# Side-chain swaps in a minibinder for a SnoaL-like protein

This site posed a problem of mixed chemistry. Aromatic rings, prolines and alanines offered surface to bury, but they lay among charged and polar groups that are costly to strip of water unless given a partner. The target was a SnoaL-like domain-containing protein from Burkholderiales, and the binder had 68 residues. All structures and effects on binding were computed rather than measured, so they may be mistaken.

Target sequence: MKLKKILFASIIASSAVLSTAHAKSSSLERANEKLVITFYQQLFGDKNLEAIDKYLSKDYIQHNPTVPDGRAPLKAAAKEWFSGAAKEKVDIVRSAVKDDTVFLHVRNKRPDGGINAVVDIFRVKNGKIVEHWDVIQDAPATSANAHPMF

Starting binder: MELTEEERMERRMRRFLRAMGMSDDEIDRLLASLLRASGGDIERMYYRYFGRPFRLPPDFFDDDDLEE

Predicted structure:
Amino acid sequence: MKLKKILFASIIASSAVLSTAHAKSSSLERANEKLVITFYQQLFGDKNLEAIDKYLSKDYIQHNPTVPDGRAPLKAAAKEWFSGAAKEKVDIVRSAVKDDTVFLHVRNKRPDGGINAVVDIFRVKNGKIVEHWDVIQDAPATSANAHPMF
Amino acid sequence: MELTEEERMERRMRRFLRAMGMSDDEIDRLLASLLRASGGDIERMYYRYFGRPFRLPPDFFDDDDLEE
């Protein structure tokens, strides 16, 4: 009787602690996901270069082999990218977050009229984007199945 | 004289890398490495590694092509 009561109380207390920790972790993940989506729209959609200074860390790490590390090279590249470009709503088809990492599945129209499927991957630390990877796949003219790539 | 599509792609890639502060020597080494990884195919290299500037209008670099 006494051992069952002690064990039951321990199980209840352990479950409450785990539930609280899980809720805080999920809340942080959602905040990080929202931060990245907001940044993505402000930079690539709104063409707002100041989003780089607002959301990226100074020591921002880049894994795309064509872009150096840091905010300054990205800002220079974005200035060239966005010359004359109109504002648009970015087409984030779906997103996911796990721990400190946010994944954006993006449909993007190329200048030649083609489509890119992009997965942009961001690591967030202390409310700042600190690291980025991407994966890019061109949409072919035909498909072996009846379904879009998105 | 009108540039080939491959020459236009290369000029776009170099201008982009230069804007980010890379020297001509760094650009030469990077492009050689990416071209090798692309099996010597400039079009494949462009779309695999430089397709991100896809938000620029198609003629964004055309005026600069005449300065060379």
């Amino acid at each position: 009787m006494k051992l069952k009561k002690i064990l039951f109380a321990s199980i209840i207390a352990s479950s409450a602690v785990l539930s609280t920790a899980h809720a805080k972790s999920s809340s942080l993940e959602r905040a990080n996901e929202k931060l990245v989506i907001t940044f993505y729209q402000q930079l690539f959609g709104d063409k707002n270069l100041e989003a780089i200074d607002k959301y990226l860390s100074k020591d921002y790490i880049q894994h795309n082999p064509t872009v150096p590390d840091g905010r300054a090279p990205l800002k220079a590249a974005a200035k060239e990218w966005f010359s004359g470009a109109a504002k648009e709503k970015v087409d984030i088809v779906r997103s996911a977050v796990k721990d400190d990492t946010v994944f954006l599945h993006v449909r993007n129209k190329r200048p030649d009229g083609g489509i890119n499927a992009v997965v942009d991957i961001f690591r967030v630390k202390n409310g700042k984007i600190v690291e980025h990877w991407d994966v890019i796949q061109d949409a072919p003219a035909t498909s072996a199945n009846a379904h879009p790539m998105f | 004289m009108e540039l080939t599509e491959e020459e236009r792609m290369e000029r776009r890639m170099r201008r982009f890398l230069r804007a980010m502060g890379m020297s001509d020597d760094e650009i030469d080494r990077l492009l050689a490495s990416l071209l090798r990884a692309s099996g010597g195919d400039i079009e494949r290299m462009y779309y695999r590694y430089f397709g991100r500037p896809f938000r620029l209008p198609p003629d964004f670099f055309d005026d600069d092509d005449l300065e060379e």

In the starting model, the binder's first helix lay against the target's T66–P68 loop and the helix bearing A77, E80 and W81. Its second and third helices reached the target's P65, and a long loop followed. From that loop, binder R52 formed salt bridges with target D120 and D134 and a hydrogen bond with target Y40. Each mutant was compared with the baseline, the best design up to that point.

## L56D

L56D, in the binder's long loop, was expected to give a much weaker binder. Leucine had rested against the target's W81, and the mutant could not be placed reliably. Aspartate probably suited that indole ring poorly, being shorter, charged and hard to dehydrate. The baseline kept its leucine.

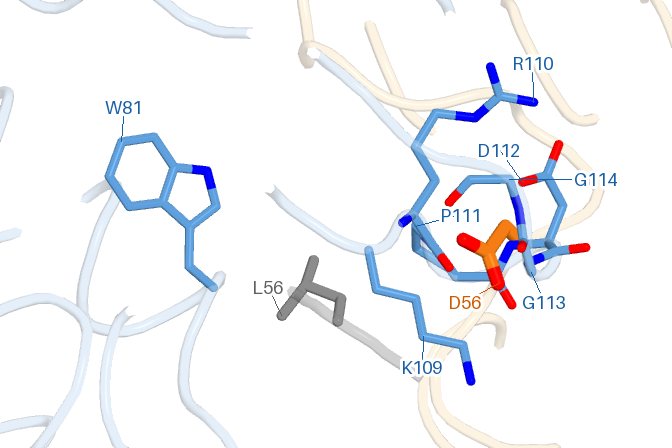
L56D overlaid on the earlier pose near target W81 and K109–G114, with the old side chain gray, the new one orange and target residues blue. Here and below, any dashes link polar atoms that lie close in one sampled model; the text goes by what most predictions agree on, which may be fewer bonds.

## F54M

A much weaker binder was also expected from F54M, in the same loop. The phenyl ring had lain against N108 on a target strand, whereas methionine yielded no trustworthy complex. In this version of the loop, a flexible chain may have been a poor substitute for a rigid, flat face. The swap was dropped.

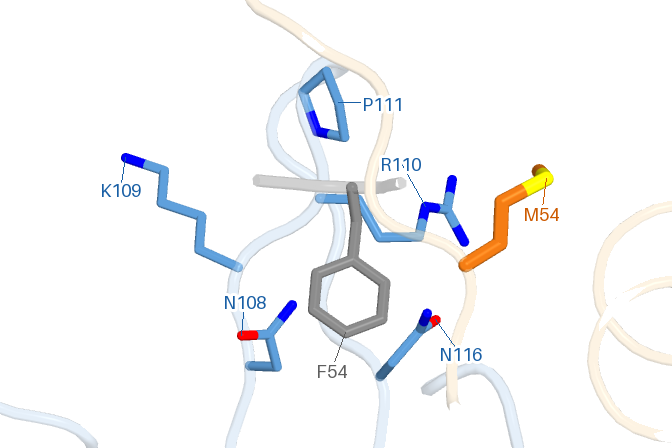
F54M overlaid on the earlier pose, beside target N108, R110 and P111.

## F54Y

With F54Y, the mutant was expected to be a weaker binder, though the loss was smaller than with methionine. Tyrosine retained the ring that had met target N108, but its pose was uncertain. The added hydroxyl may have lacked room or a partner, and phenylalanine stayed.

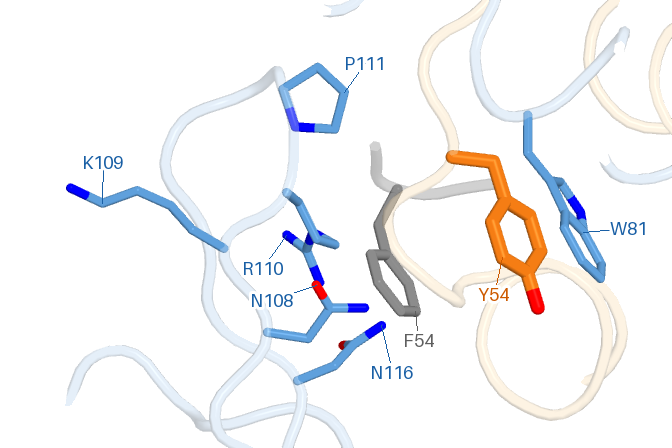
F54Y with target W81, N108 and neighboring residues.

## L34M

L34M, in the binder's second helix, was expected to weaken binding. Leucine had touched the target's P65, and no dependable pose emerged with methionine. Both are hydrophobic, which suggested that leucine's branched shape mattered, either against the proline or within the binder's fold. The baseline stood.

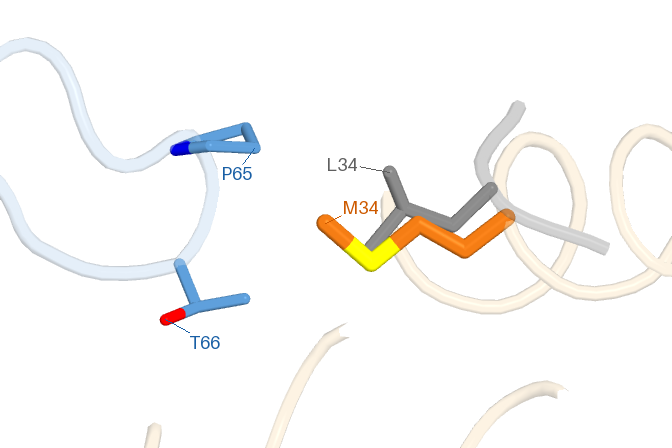
L34M beside target P65 and T66.

## M22L and F54M

Together, the loop swaps M22L and F54M were expected to make a much weaker binder. Binder M22 had made no lasting target contact, while F54 had met target N108, and the double mutant had no reliable placement. F54M alone had fared similarly, so leucine offered no evident rescue, but its own effect remained unknown. Neither swap was kept.

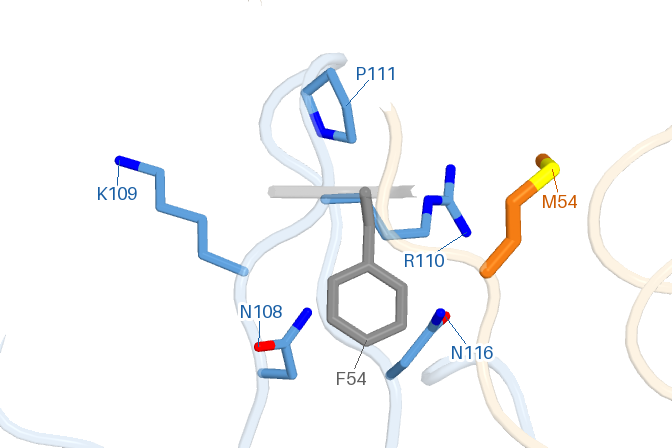
The F54M swap of the double mutant, overlaid on the earlier pose near target N108–P111 and N116.

## F60N

The F60N mutant, altered late in the long loop, was expected to bind about as well as the baseline. Phenylalanine had leaned on the target's E80, and asparagine made no persistent contact. Meanwhile, binder F16, F54 and F61 picked up target T66, F82 and W81, respectively, perhaps offsetting the loss. The ring at position 60 appeared dispensable, but the baseline was retained.

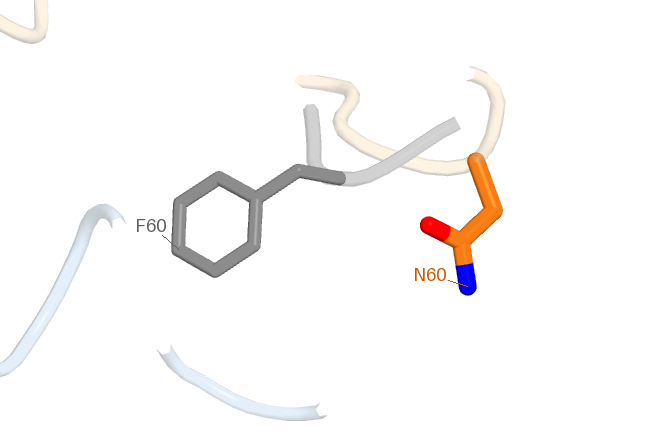
F60N with the old binder overlaid on the new pose and no target residue near enough to draw.

## L34A

Shortening the second-helix leucine with L34A was expected to produce a much weaker binder. The old contact with target P65 gave way to an unresolved pose. Alanine removed most of the nonpolar bulk, and its worse showing than methionine suggested that both volume and shape counted here. Leucine remained.

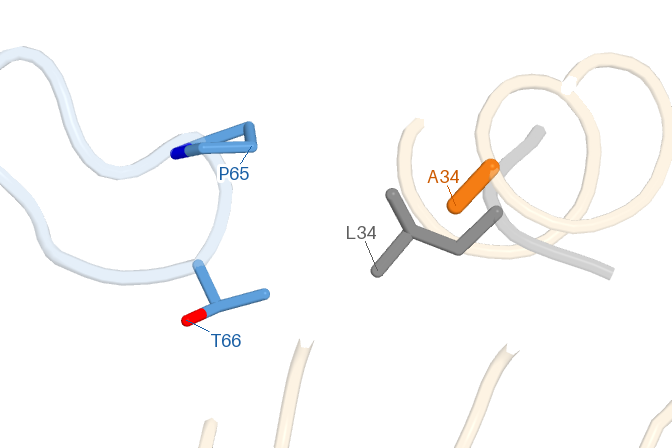
L34A next to target P65 and T66.

## F16W

F16W, in the first helix, was expected to be a much weaker binder. Phenylalanine had fitted against the target's A77 and W81, but the tryptophan mutant could not be positioned with confidence. Its larger ring system may have crowded the space between the two helices. It was set aside.

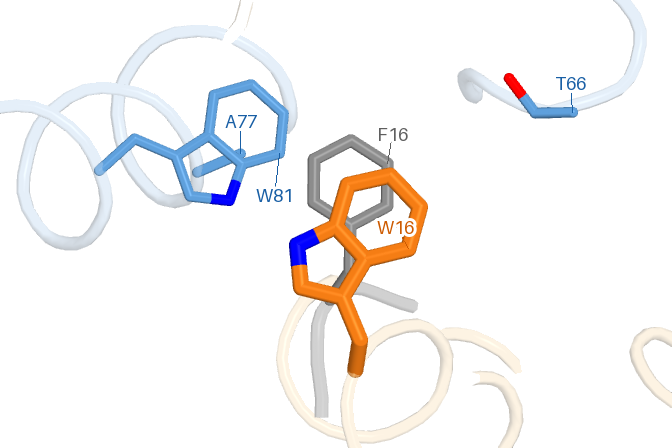
F16W among target T66, A77 and W81.

## M20I

Weaker binding was expected for M20I, one helical turn further along. Methionine had spanned the target's V67, P68, P73 and A77, while isoleucine left the pose in doubt. A stiffer side chain may have followed this uneven nonpolar patch less well, although no reliable contacts were available to show it. Methionine stayed.

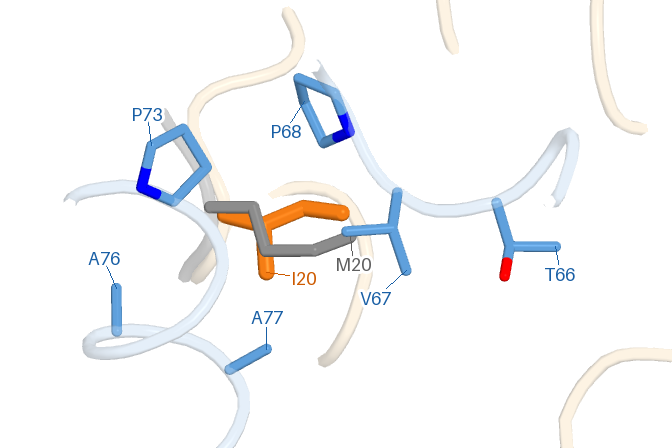
M20I facing target V67, P68, P73 and A77.

## F16L

The F16L mutant was expected to be a stronger binder. Leucine preserved phenylalanine's contacts with target A77 and W81 and added one with E80. Taken with the tryptophan result, this suggested that the first helix seated better with a compact hydrophobic side chain here than with a large ring. F16L became the baseline.

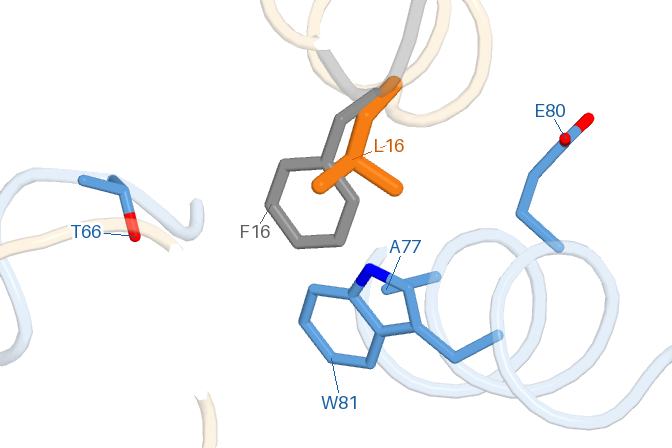
F16L with target T66, A77, E80 and W81.

## M22H

M22H, in the loop after the first helix, was expected to yield a weaker binder. Methionine had only grazed target P68, whereas histidine lay against it and hydrogen-bonded to the backbone of target T66. Elsewhere, however, binder R52 lost a backbone hydrogen bond to target N108. That loss, or the cost of dehydrating histidine, may have outweighed the local gains. The swap was not adopted.

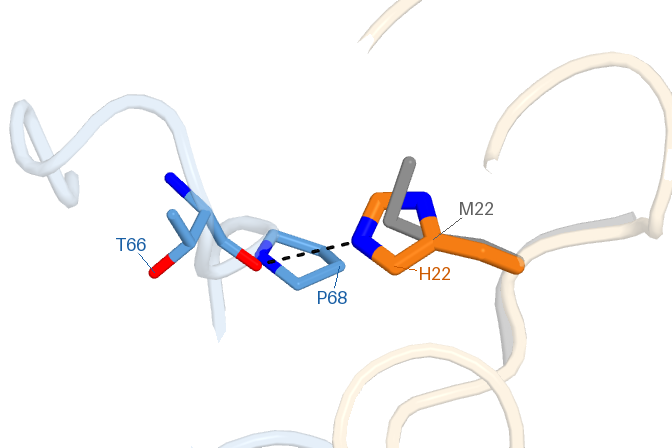
M22H beside target T66 and P68.

## M20V

Little change in binding was expected from M20V. Valine still met target P68, P73 and A77 but no longer reached V67, and binder L16 lost touch with target A77. Since valine is branched much like isoleucine, branching alone could not explain the earlier M20I result. The two were tried on different baselines, and the contacts did not account for the difference. Methionine was retained.

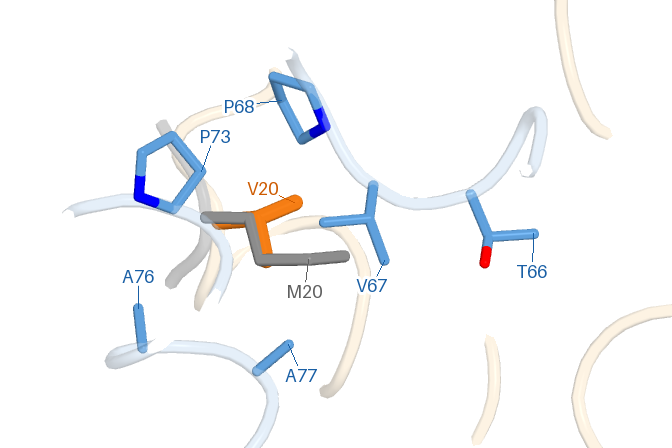
M20V facing target V67, P68, P73 and A77.

## Y49D and R55Q

Combining Y49D in the third helix with R55Q in the long loop was expected to give a much weaker binder. In the baseline, binder Y49 covered target P65, and binder R55 sat near the similarly charged target K109. The mutant had no credible pose. Glutamine should have eased that repulsion, while aspartate removed a ring well suited to proline, but the effects could not be separated. Both swaps were discarded.

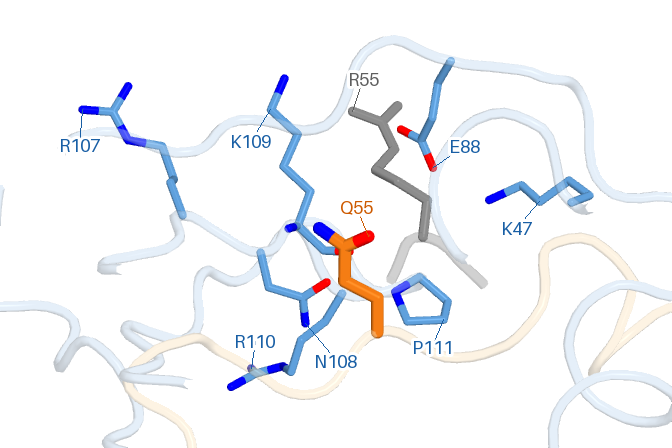
The R55Q swap of the double mutant, overlaid on the earlier pose near target K47, K109 and R110.

## L16H and Y49K

The mutant carrying L16H and Y49K was likewise expected to be a much weaker binder. Binder L16 had contacted target A77, E80 and W81, and Y49 had contacted target P65. No firm pose was found for the mutant. Both swaps put more polar groups on largely nonpolar contacts, so either or both could have been responsible. The baseline was unchanged.

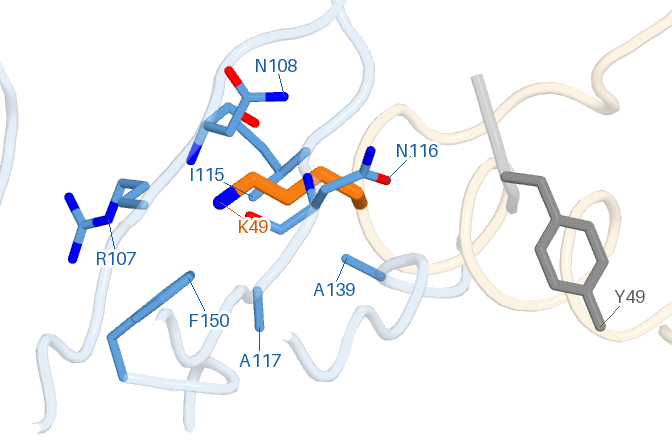
The Y49K swap of the double mutant, overlaid on the earlier pose near target R107, N108 and N116.

## P53F

P53F, in the long loop, was expected to make a stronger binder. Proline had no consistent target contact in this baseline. Phenylalanine nestled against target F44, N64, V67 and W81, and its backbone hydrogen-bonded to W81. Binder F54 gave up a contact with target F44, while binder R55 gained a hydrogen bond to target N108 and came near the positive target K47. Burying a ring among the target's aromatics probably drove the gain, perhaps helped by a backbone freed from proline's constraint. The swap joined F16L in the baseline.

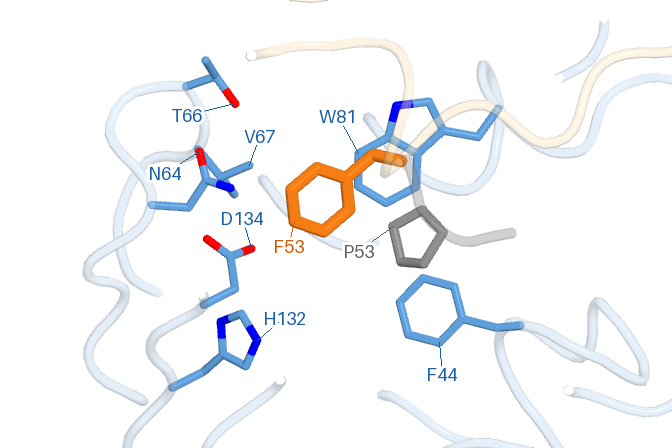
P53F with the old binder overlaid on the new pose, among target F44, N64, V67 and W81.

## A19L

For A19L, in the first helix, the expectation was a weaker binder. Alanine and leucine both touched only target E80. The extra hydrophobic bulk thus found no new partner and may have crowded the carboxylate, though the contacts showed no clear cause. Alanine stayed.

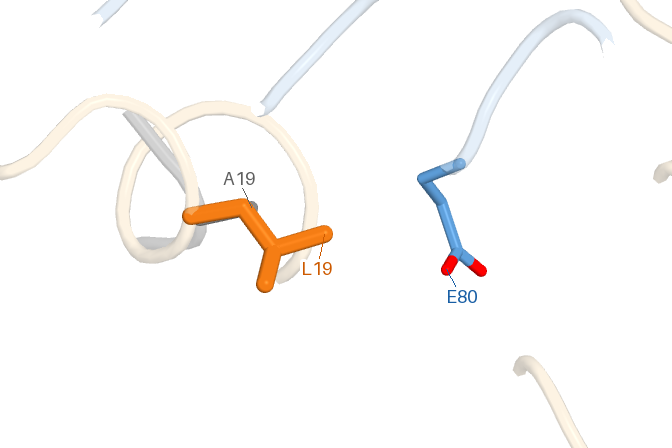
A19L beside target E80.

## F54M and D59S

Paired in the long loop, F54M and D59S were expected to give a stronger binder. Binder F54 had by then settled against target W81, and methionine only brushed W81 and P111. Neither aspartate nor serine at binder position 59 held a target contact. Binder M22 gained contact with target P68, but binder Y47, R52 and R55 lost their links to target R110, I136 and N108, respectively.

These changes did not explain the gain. F53 may have taken over the loop's aromatic anchoring, making the previously harmful F54M tolerable, or removing the charge at position 59 may have helped. Neither swap was tested alone on this baseline, and both were carried forward.

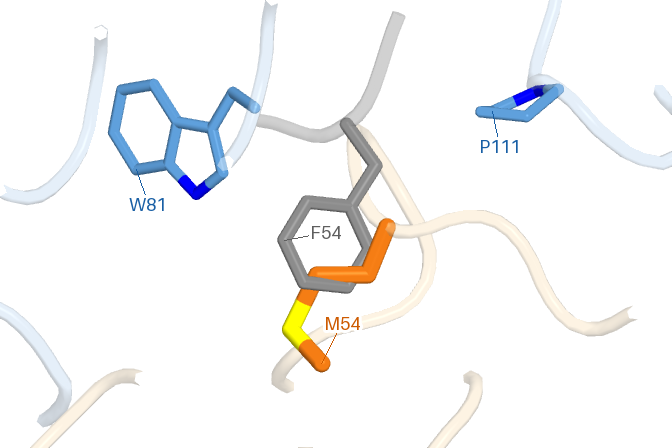
The F54M swap of the double mutant, near target W81 and P111.

## The final design

The best design carried F16L, P53F, F54M and D59S. It was expected to be a much stronger binder than the start, and its interface was modelled with confidence.

Final binder: MELTEEERMERRMRRLLRAMGMSDDEIDRLLASLLRASGGDIERMYYRYFGRFMRLPPSFFDDDDLEE

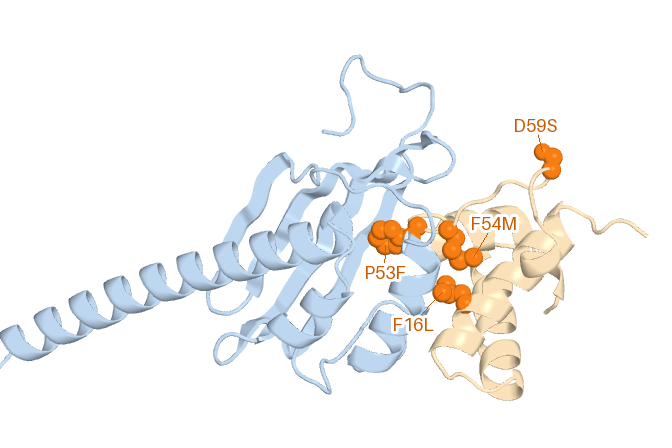
The final complex, with the target pale blue, the binder pale orange and side chains differing from the start shown as orange spheres.

## What this target wanted

The predictions favored a compact hydrophobe at binder position 16, against target A77 and E80, and a nonpolar side chain at 20, over target P68, P73 and A77, where methionine and valine both served. They also favored phenylalanine at 53, against target F44 and W81. Binder Y49 and F50 covered target P65 and T66, while R15 paired with target E80 and R52 with target D120 and D134. The two arginines and F50 were never swapped, so their value was inferred from contacts alone.

The predictions disfavored tryptophan at binder position 16, leucine at 19, isoleucine at 20, histidine at 22 and aspartate at 56. Leucine was preferred at 34, even though it held no target contact in the final model. Charged residues at 49 fared badly, but were tried only alongside other swaps. Position 54 depended on context, with phenylalanine favored in the starting loop and methionine accepted in a design that also carried L16, F53 and S59.